Minibinder mutants against a DUF3558 domain-containing protein

Target, DUF3558 domain-containing protein: MTGKPRASAARLSLAVLLLTGVAACGDPQEYTVPSKACDRVVSKDELGALLPSGAELSDEPWVSDNSFSCQIYVDGLTQLAFTEHSGQRKFDVSADAKSGRLGGFDQLRASDVSDNAVVSHTRSVVMAPCPKAGRNYILDLELPNAEGDHSDDIERFVRSYLPTGLAAMGC

Starting minibinder: MRYSLKIFLRDEDGDITVLITGVDVDVKSEEELDEIIEKIKEFLKKLFKPKKVTIFRLTIPPSED

Predicted structure:
Amino acid sequence: MTGKPRASAARLSLAVLLLTGVAACGDPQEYTVPSKACDRVVSKDELGALLPSGAELSDEPWVSDNSFSCQIYVDGLTQLAFTEHSGQRKFDVSADAKSGRLGGFDQLRASDVSDNAVVSHTRSVVMAPCPKAGRNYILDLELPNAEGDHSDDIERFVRSYLPTGLAAMGC
Amino acid sequence: MRYSLKIFLRDEDGDITVLITGVDVDVKSEEELDEIIEKIKEFLKKLFKPKKVTIFRLTIPPSED
Repeated sequence: MTGKPRASAARLSLAVLLLTGVAACGDPQEYTVPSKACDRVVSKDELGALLPSGAELSDEPWVSDNSFSCQIYVDGLTQLAFTEHSGQRKFDVSADAKSGRLGGFDQLRASDVSDNAVVSHTRSVVMAPCPKAGRNYILDLELPNAEGDHSDDIERFVRSYLPTGLAAMGC
Repeated sequence: MRYSLKIFLRDEDGDITVLITGVDVDVKSEEELDEIIEKIKEFLKKLFKPKKVTIFRLTIPPSED
């Protein structure tokens, strides 16, 4: 099924009319890695390490009750998604990830991002105190379309983001 | 259109009791996706008896032919 794959004449008139053949091969498509995603301050370097190259980046926040979710799209595909929840009662994240109560981990290991955190090749779950709520903050980050081991890059990103996430959720 | 669903089951206190990821669905429309999500909620309600089911939809590439 080919969908609707046509370069619009309008787009061609601006960039491609210059007759450089496939011009685009020597002119890689790229967006600028932002310092905010879903109106959250993020580290450009750590975010950039998690995202593939592409032409366009966009984001989409989602707010529901005590939850916040952010999806970052590159060329229409979700390349990074994270969800934050305040008001979670404490549980042992590592134990629950190993038992399968938290599913979807590949090559799981504990992380020192907090006292209660795990990371895998393409996902991380981090729990931290939320004293004003009398409960805990939980962050769940995933690279749904990534291949291979991104655990070090994920860990760096969540470590840099965690203070922002805690503040944003009133923790 | 292809999505990966991330599913949170919560108890009476709002605590996450089950988190399921990697549920991939291929649909023709948003309406079809909503129907599938509703069926998944009904199944999970019977199986786990949660107080609340929340489902996020992540956009993923179409299946390879």

All structures and binding effects were computed, not measured.

Mutant 1. L19F/R57I changed two strand residues of the starting design, the first incumbent. Binder Leu19 had paired its backbone with target Arg101 and Gly103 and rested against Leu102, while the Arg57 backbone had hydrogen-bonded to target Gln71. Predicted binding trailed that of the incumbent. No reliable pose emerged, so neither mutation could be singled out.

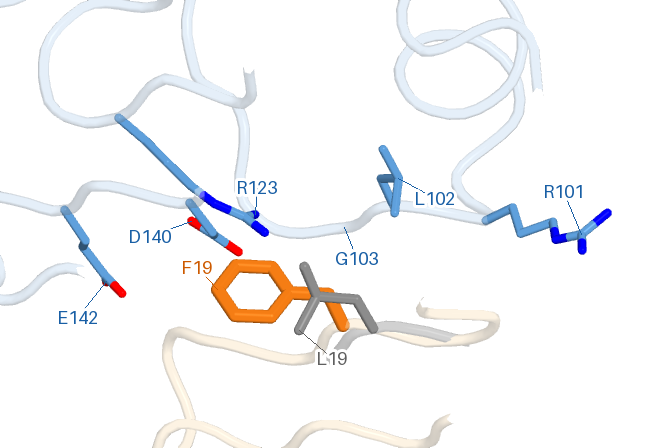
L19F laid onto the earlier pose, with the old side chain gray, the new one orange, and target residues including Arg101, Leu102 and Gly103 blue. Here and below, any dashes link polar atoms that lie close in one sampled model; a bond that most other predictions lack is treated as absent in the text.

Mutant 2. F56W/L58R altered the binder's fourth strand, where Phe56 had lain against target Trp62 and Ser69, and Leu58 against target Gln71, Thr78, Ala81 and Pro144. Modeling suggested looser binding than the incumbent's. The binder's placement was uncertain. Putting a charge into the leucine's snug site may have been costly, although the bulkier tryptophan could also have contributed.

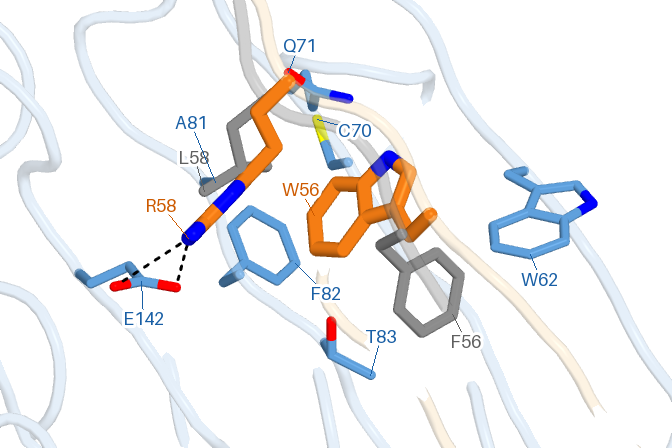
F56W/L58R with target Trp62, Gln71, Ala81 and Thr83.

Mutant 3. R57T/P61W replaced binder Arg57, whose backbone had bonded to target Gln71, and the loop residue Pro61, which had touched target Leu77 and Asn145. The prediction was a probable impairment. Without a dependable pose, the cause remained open.

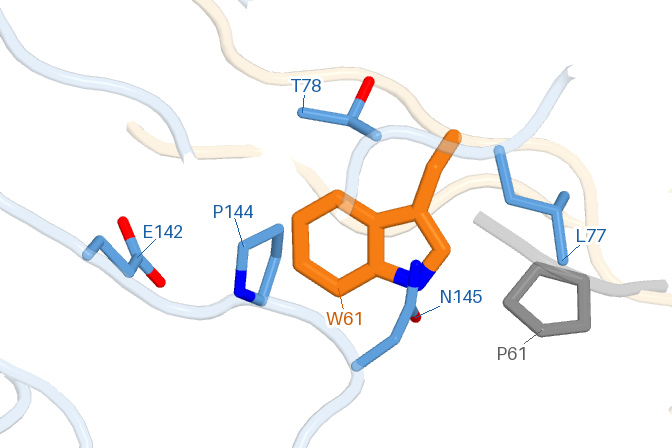
P61W laid onto the earlier pose, near target Leu77, Pro144 and Asn145.

Mutant 4. K6I removed a charge from the binder's first strand, where Lys6 had formed salt bridges with target Asp140 and Glu142, close to the like-charged Arg123. Relative to the incumbent, the mutant was predicted to be a poorer binder. It could not be placed with confidence. Isoleucine cannot pair with carboxylates, so the salt bridges probably outweighed any repulsion from the arginine.

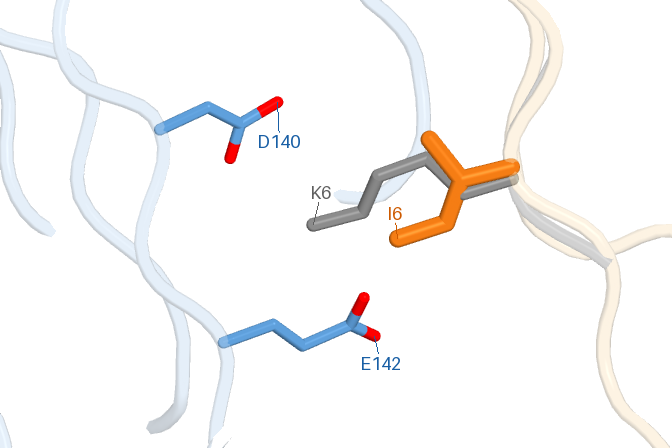
K6I with target Asp140 and Glu142.

Mutant 5. F56L/T59Y exchanged binder Phe56, which had contacted target Trp62 and Ser69, and Thr59, which had leaned on target Leu77 and paired backbones with Thr78. Computed binding fell short of the incumbent's. The model gave no trustworthy arrangement to show whether losing one ring or adding the other was responsible.

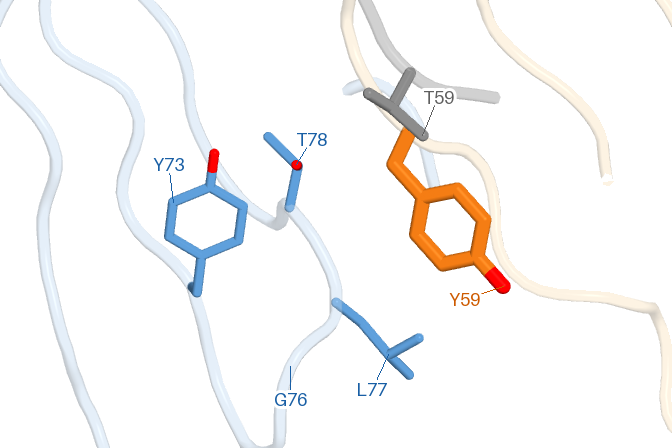
T59Y with target Tyr73, Gly76, Leu77 and Thr78.

Mutant 6. I16V trimmed a binder loop residue that had packed against target Gln88 and made a backbone hydrogen bond to it. The calculation pointed to weaker binding than the incumbent's. No pose was well defined, but valine is one carbon smaller and may have covered the glutamine less well.

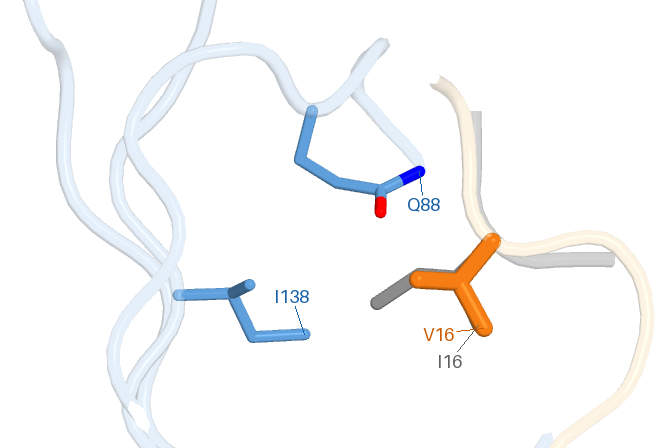
I16V with target Gln88 and Ile138.

Mutant 7. K52N/P61Y replaced binder Lys52, salt-bridged to target Asp65, and Pro61, which had sat against target Leu77 and Asn145. The predicted result was a probable wash, and the starting design stayed the incumbent. The pose changed, however. Binder Asn52 had no lasting contact, while Tyr61 met target His85, Leu102, Ile138 and Asp140, hydrogen-bonding to the last. A similar outcome thus concealed a different interface.

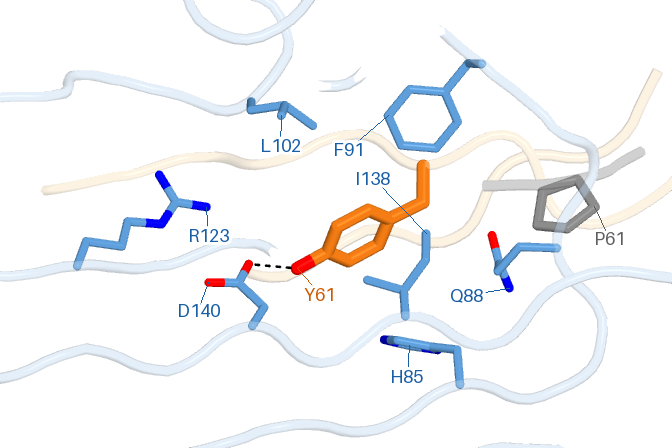
P61Y with the old binder laid onto the new pose, near target His85, Leu102, Ile138 and Asp140.

Mutant 8. T59K/I60L changed the end of the binder's fourth strand. Thr59 had touched target Leu77 and paired with Thr78, and binder Ile60 had rested on target Asn145. The mutant was predicted to be a far better binder and became the incumbent. Lys59 kept the threonine's contacts and added a backbone hydrogen bond to target Asn145, while Leu60 settled on target Pro144. Elsewhere, binder Phe8 traded target Thr83 for Trp62 and His85, and the binder's Gly14 backbone bonded to target Gln88. The lysine formed no salt bridge, so better seating of the strand seemed the likely cause, with neither mutation isolated.

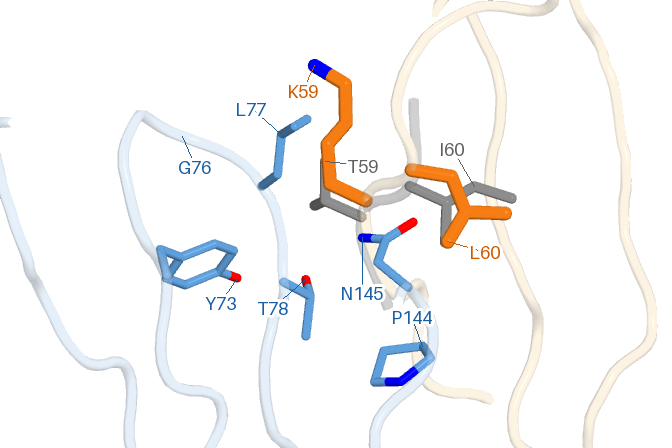
T59K/I60L with target Leu77, Thr78, Pro144 and Asn145.

Mutant 9. L19E/L60I replaced binder Leu19, then against target Leu102, and Leu60, against target Pro144. Predicted binding lagged behind the incumbent's. Glu19 formed a salt bridge with target Arg123 but lay near the like-charged Asp140, and binder Ile60 returned to target Asn145. Binder Phe8, Thr17 and Leu58 lost contacts with target Trp62, Arg101 and Ala81, respectively. The new ion pair apparently could not offset the repulsion and lost packing.

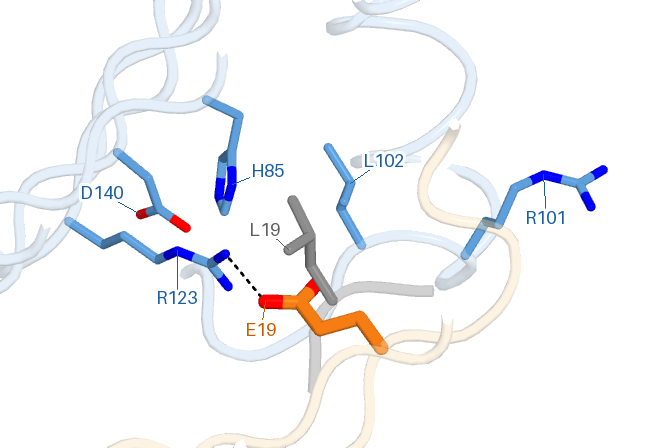
L19E with target Leu102, Arg123 and Asp140.

Mutant 10. V18L lengthened a residue on the binder's second strand that had only grazed target Arg101. The modeled complex suggested tighter binding, and the mutation was carried forward. Leu18 now packed against that arginine, probably because its extra reach let it meet the long side chain.

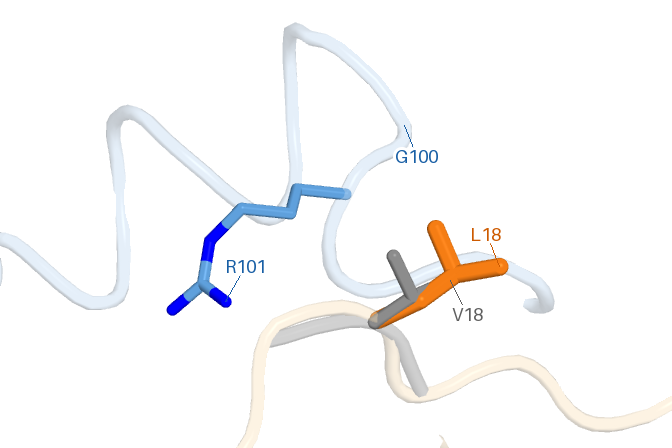
V18L with target Gly100 and Arg101.

Mutant 11. R10E reversed a charge on the binder's first strand, where Arg10 had hydrogen-bonded to target Ser67 and His85. It was computed to be a probable improvement and became the incumbent. Glu10 had no persistent partner, and binder Lys52 lost its salt bridge to target Asp65, so the contacts did not explain the gain. One possibility was that a less positive binder better suited a target surface bearing Arg89, Arg101 and Arg135.

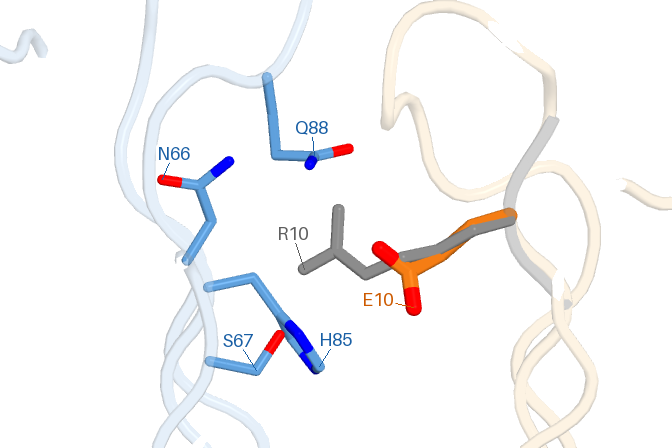
R10E with target Asn66, Ser67, His85 and Gln88.

Mutant 12. F56Y/P61R changed binder Phe56, which had touched target Trp62 and Ser69, and Pro61, which had touched target Leu77 and Asn145. The pair made a better predicted binder, and both mutations were kept. Tyr56 lay against target Ser69 and Thr83. Arg61 formed a salt bridge with target Glu147 and hydrogen bonds with Asn145 that involved the backbone of each residue. Binder Thr21 engaged target Gly103 and Gly104, and binder Phe8 shifted from target Trp62 to Thr83, while binder Leu19 and Ile20 let go of target Asp140 and Gly103, respectively. The new polar anchor plausibly helped, but this mutant could not divide the credit.

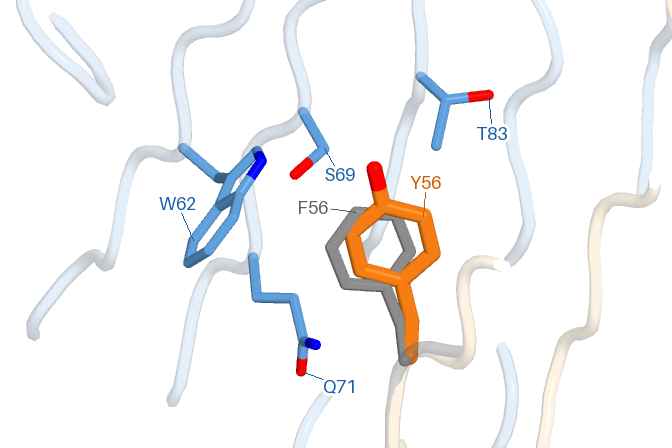
F56Y with target Trp62, Ser69, Gln71 and Thr83.

Mutant 13. R61Y replaced the binder arginine that had engaged target Asn145 and Glu147. Predicted binding fell far below the incumbent's. The binder took a different pose, with Tyr61 against target Arg89 and Phe91 and hydrogen-bonded to Arg101 and, through its own backbone, Gln88. Tyrosine here had also accompanied a changed pose in mutant 7. Its cost this time probably reflected the loss of an arginine anchor that the starting design never had.

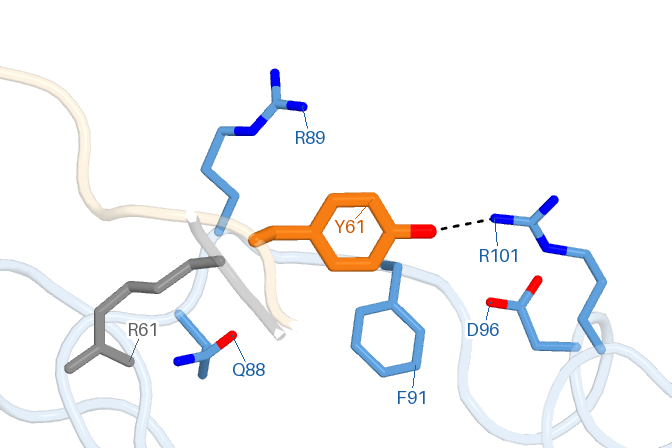
R61Y with the old binder laid onto the new pose, near target Gln88, Arg89, Phe91 and Arg101.

Mutant 14. Y56M put a flexible side chain in place of the binder ring lying on target Ser69 and Thr83. The modeled complex indicated looser binding than the incumbent's. Met56 kept both contacts and added target Gln71. However, binder Phe8 lost target Thr83 and binder Thr21 lost target Gly103 and Gly104, even as binder Lys6, Leu19 and Ile20 gained packing. The flat, rigid tyrosine may have seated the binder more favorably on the target's strands.

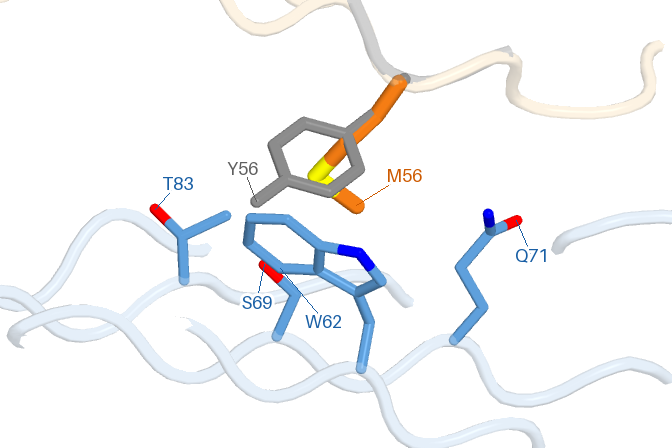
Y56M with target Trp62, Ser69, Gln71 and Thr83.

Mutant 15. F8L shrank a residue on the binder's first strand that had covered target Thr83 and His85. The prediction was a probable wash, and the incumbent stayed. Leu8 only brushed target His85, and binder Lys6 lost its salt bridge to target Glu142, while binder Thr54 reached target Trp62. Either the ring contributed little or the new contact compensated.

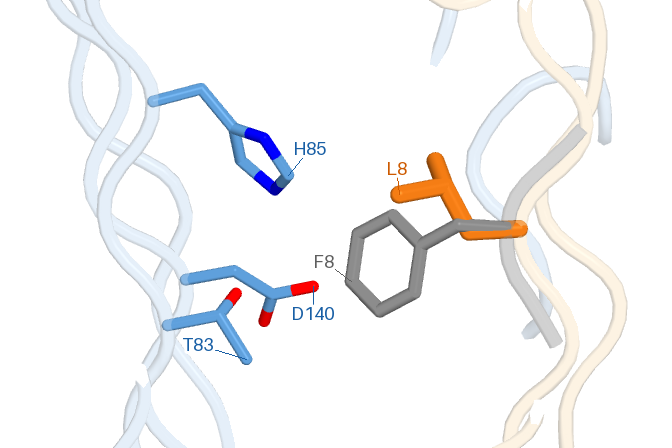
F8L with target Thr83, His85 and Asp140.

Mutant 16. L19Q/L60I replaced binder Leu19, backbone-paired with target Arg101 and Gly103 and packed against Leu102, and binder Leu60, which had rested on target Pro144. Relative to the incumbent, this was predicted to be a much poorer binder. Gln19 gave up the pairing and packing for a hydrogen bond to target Asp140, and its neighbors Leu18 and Thr21 lost their target contacts. Ile60 touched target Pro144 and Asn145. Disruption along the binder's second strand seemed the likelier cause, but, as in mutant 9, L60I could not be excluded.

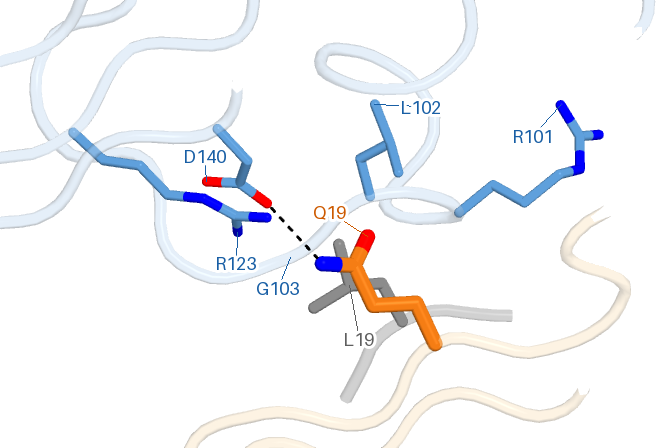
L19Q with target Arg101, Leu102, Gly103 and Asp140.

The best design overall was mutant 12, which carried R10E/V18L/F56Y/T59K/I60L/P61R and was predicted to bind far better than the start, with a confidently modeled interface.

Final minibinder: MRYSLKIFLEDEDGDITLLITGVDVDVKSEEELDEIIEKIKEFLKKLFKPKKVTIYRLKLRPSED

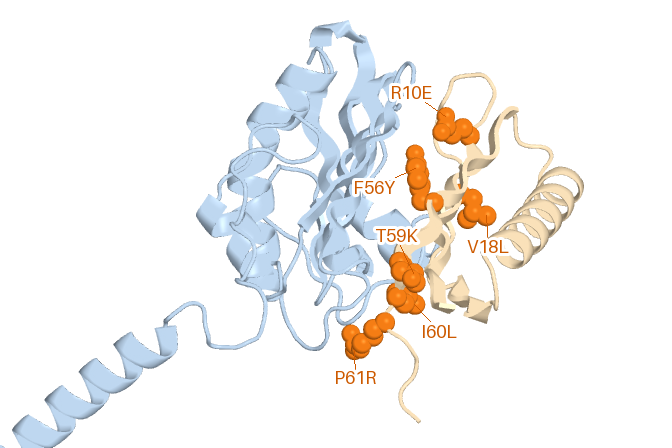
The final complex, with the target pale blue, the binder pale orange and the side chains that differ from the start as orange spheres.

The predictions favored a binder that held this target by backbone pairing in two places. On the binder's second strand, Leu19 paired with target Arg101 and Gly103, and leucines at 18 and 19 supplied the packing. On the fourth, Lys59 paired with target Thr78, flanked by leucines at 58 and 60 against target Pro144. Binder position 56 favored tyrosine over methionine, and position 16 favored isoleucine over valine beside target Gln88. Positive side chains suited the target's acidic sites, with binder Lys6 at Asp140 and Glu142 and binder Arg61 at Glu147. Binder Asp15, never varied, bridged to target Arg89 and Arg135. Position 10 did better with glutamate than arginine, and position 8 tolerated leucine.

The predictions argued against replacing binder Lys6 or Arg61 with uncharged, largely hydrophobic side chains. Less certainly, because the mutations came in pairs, they also disfavored polar or aromatic residues at 19, arginine at 58 and isoleucine at 60.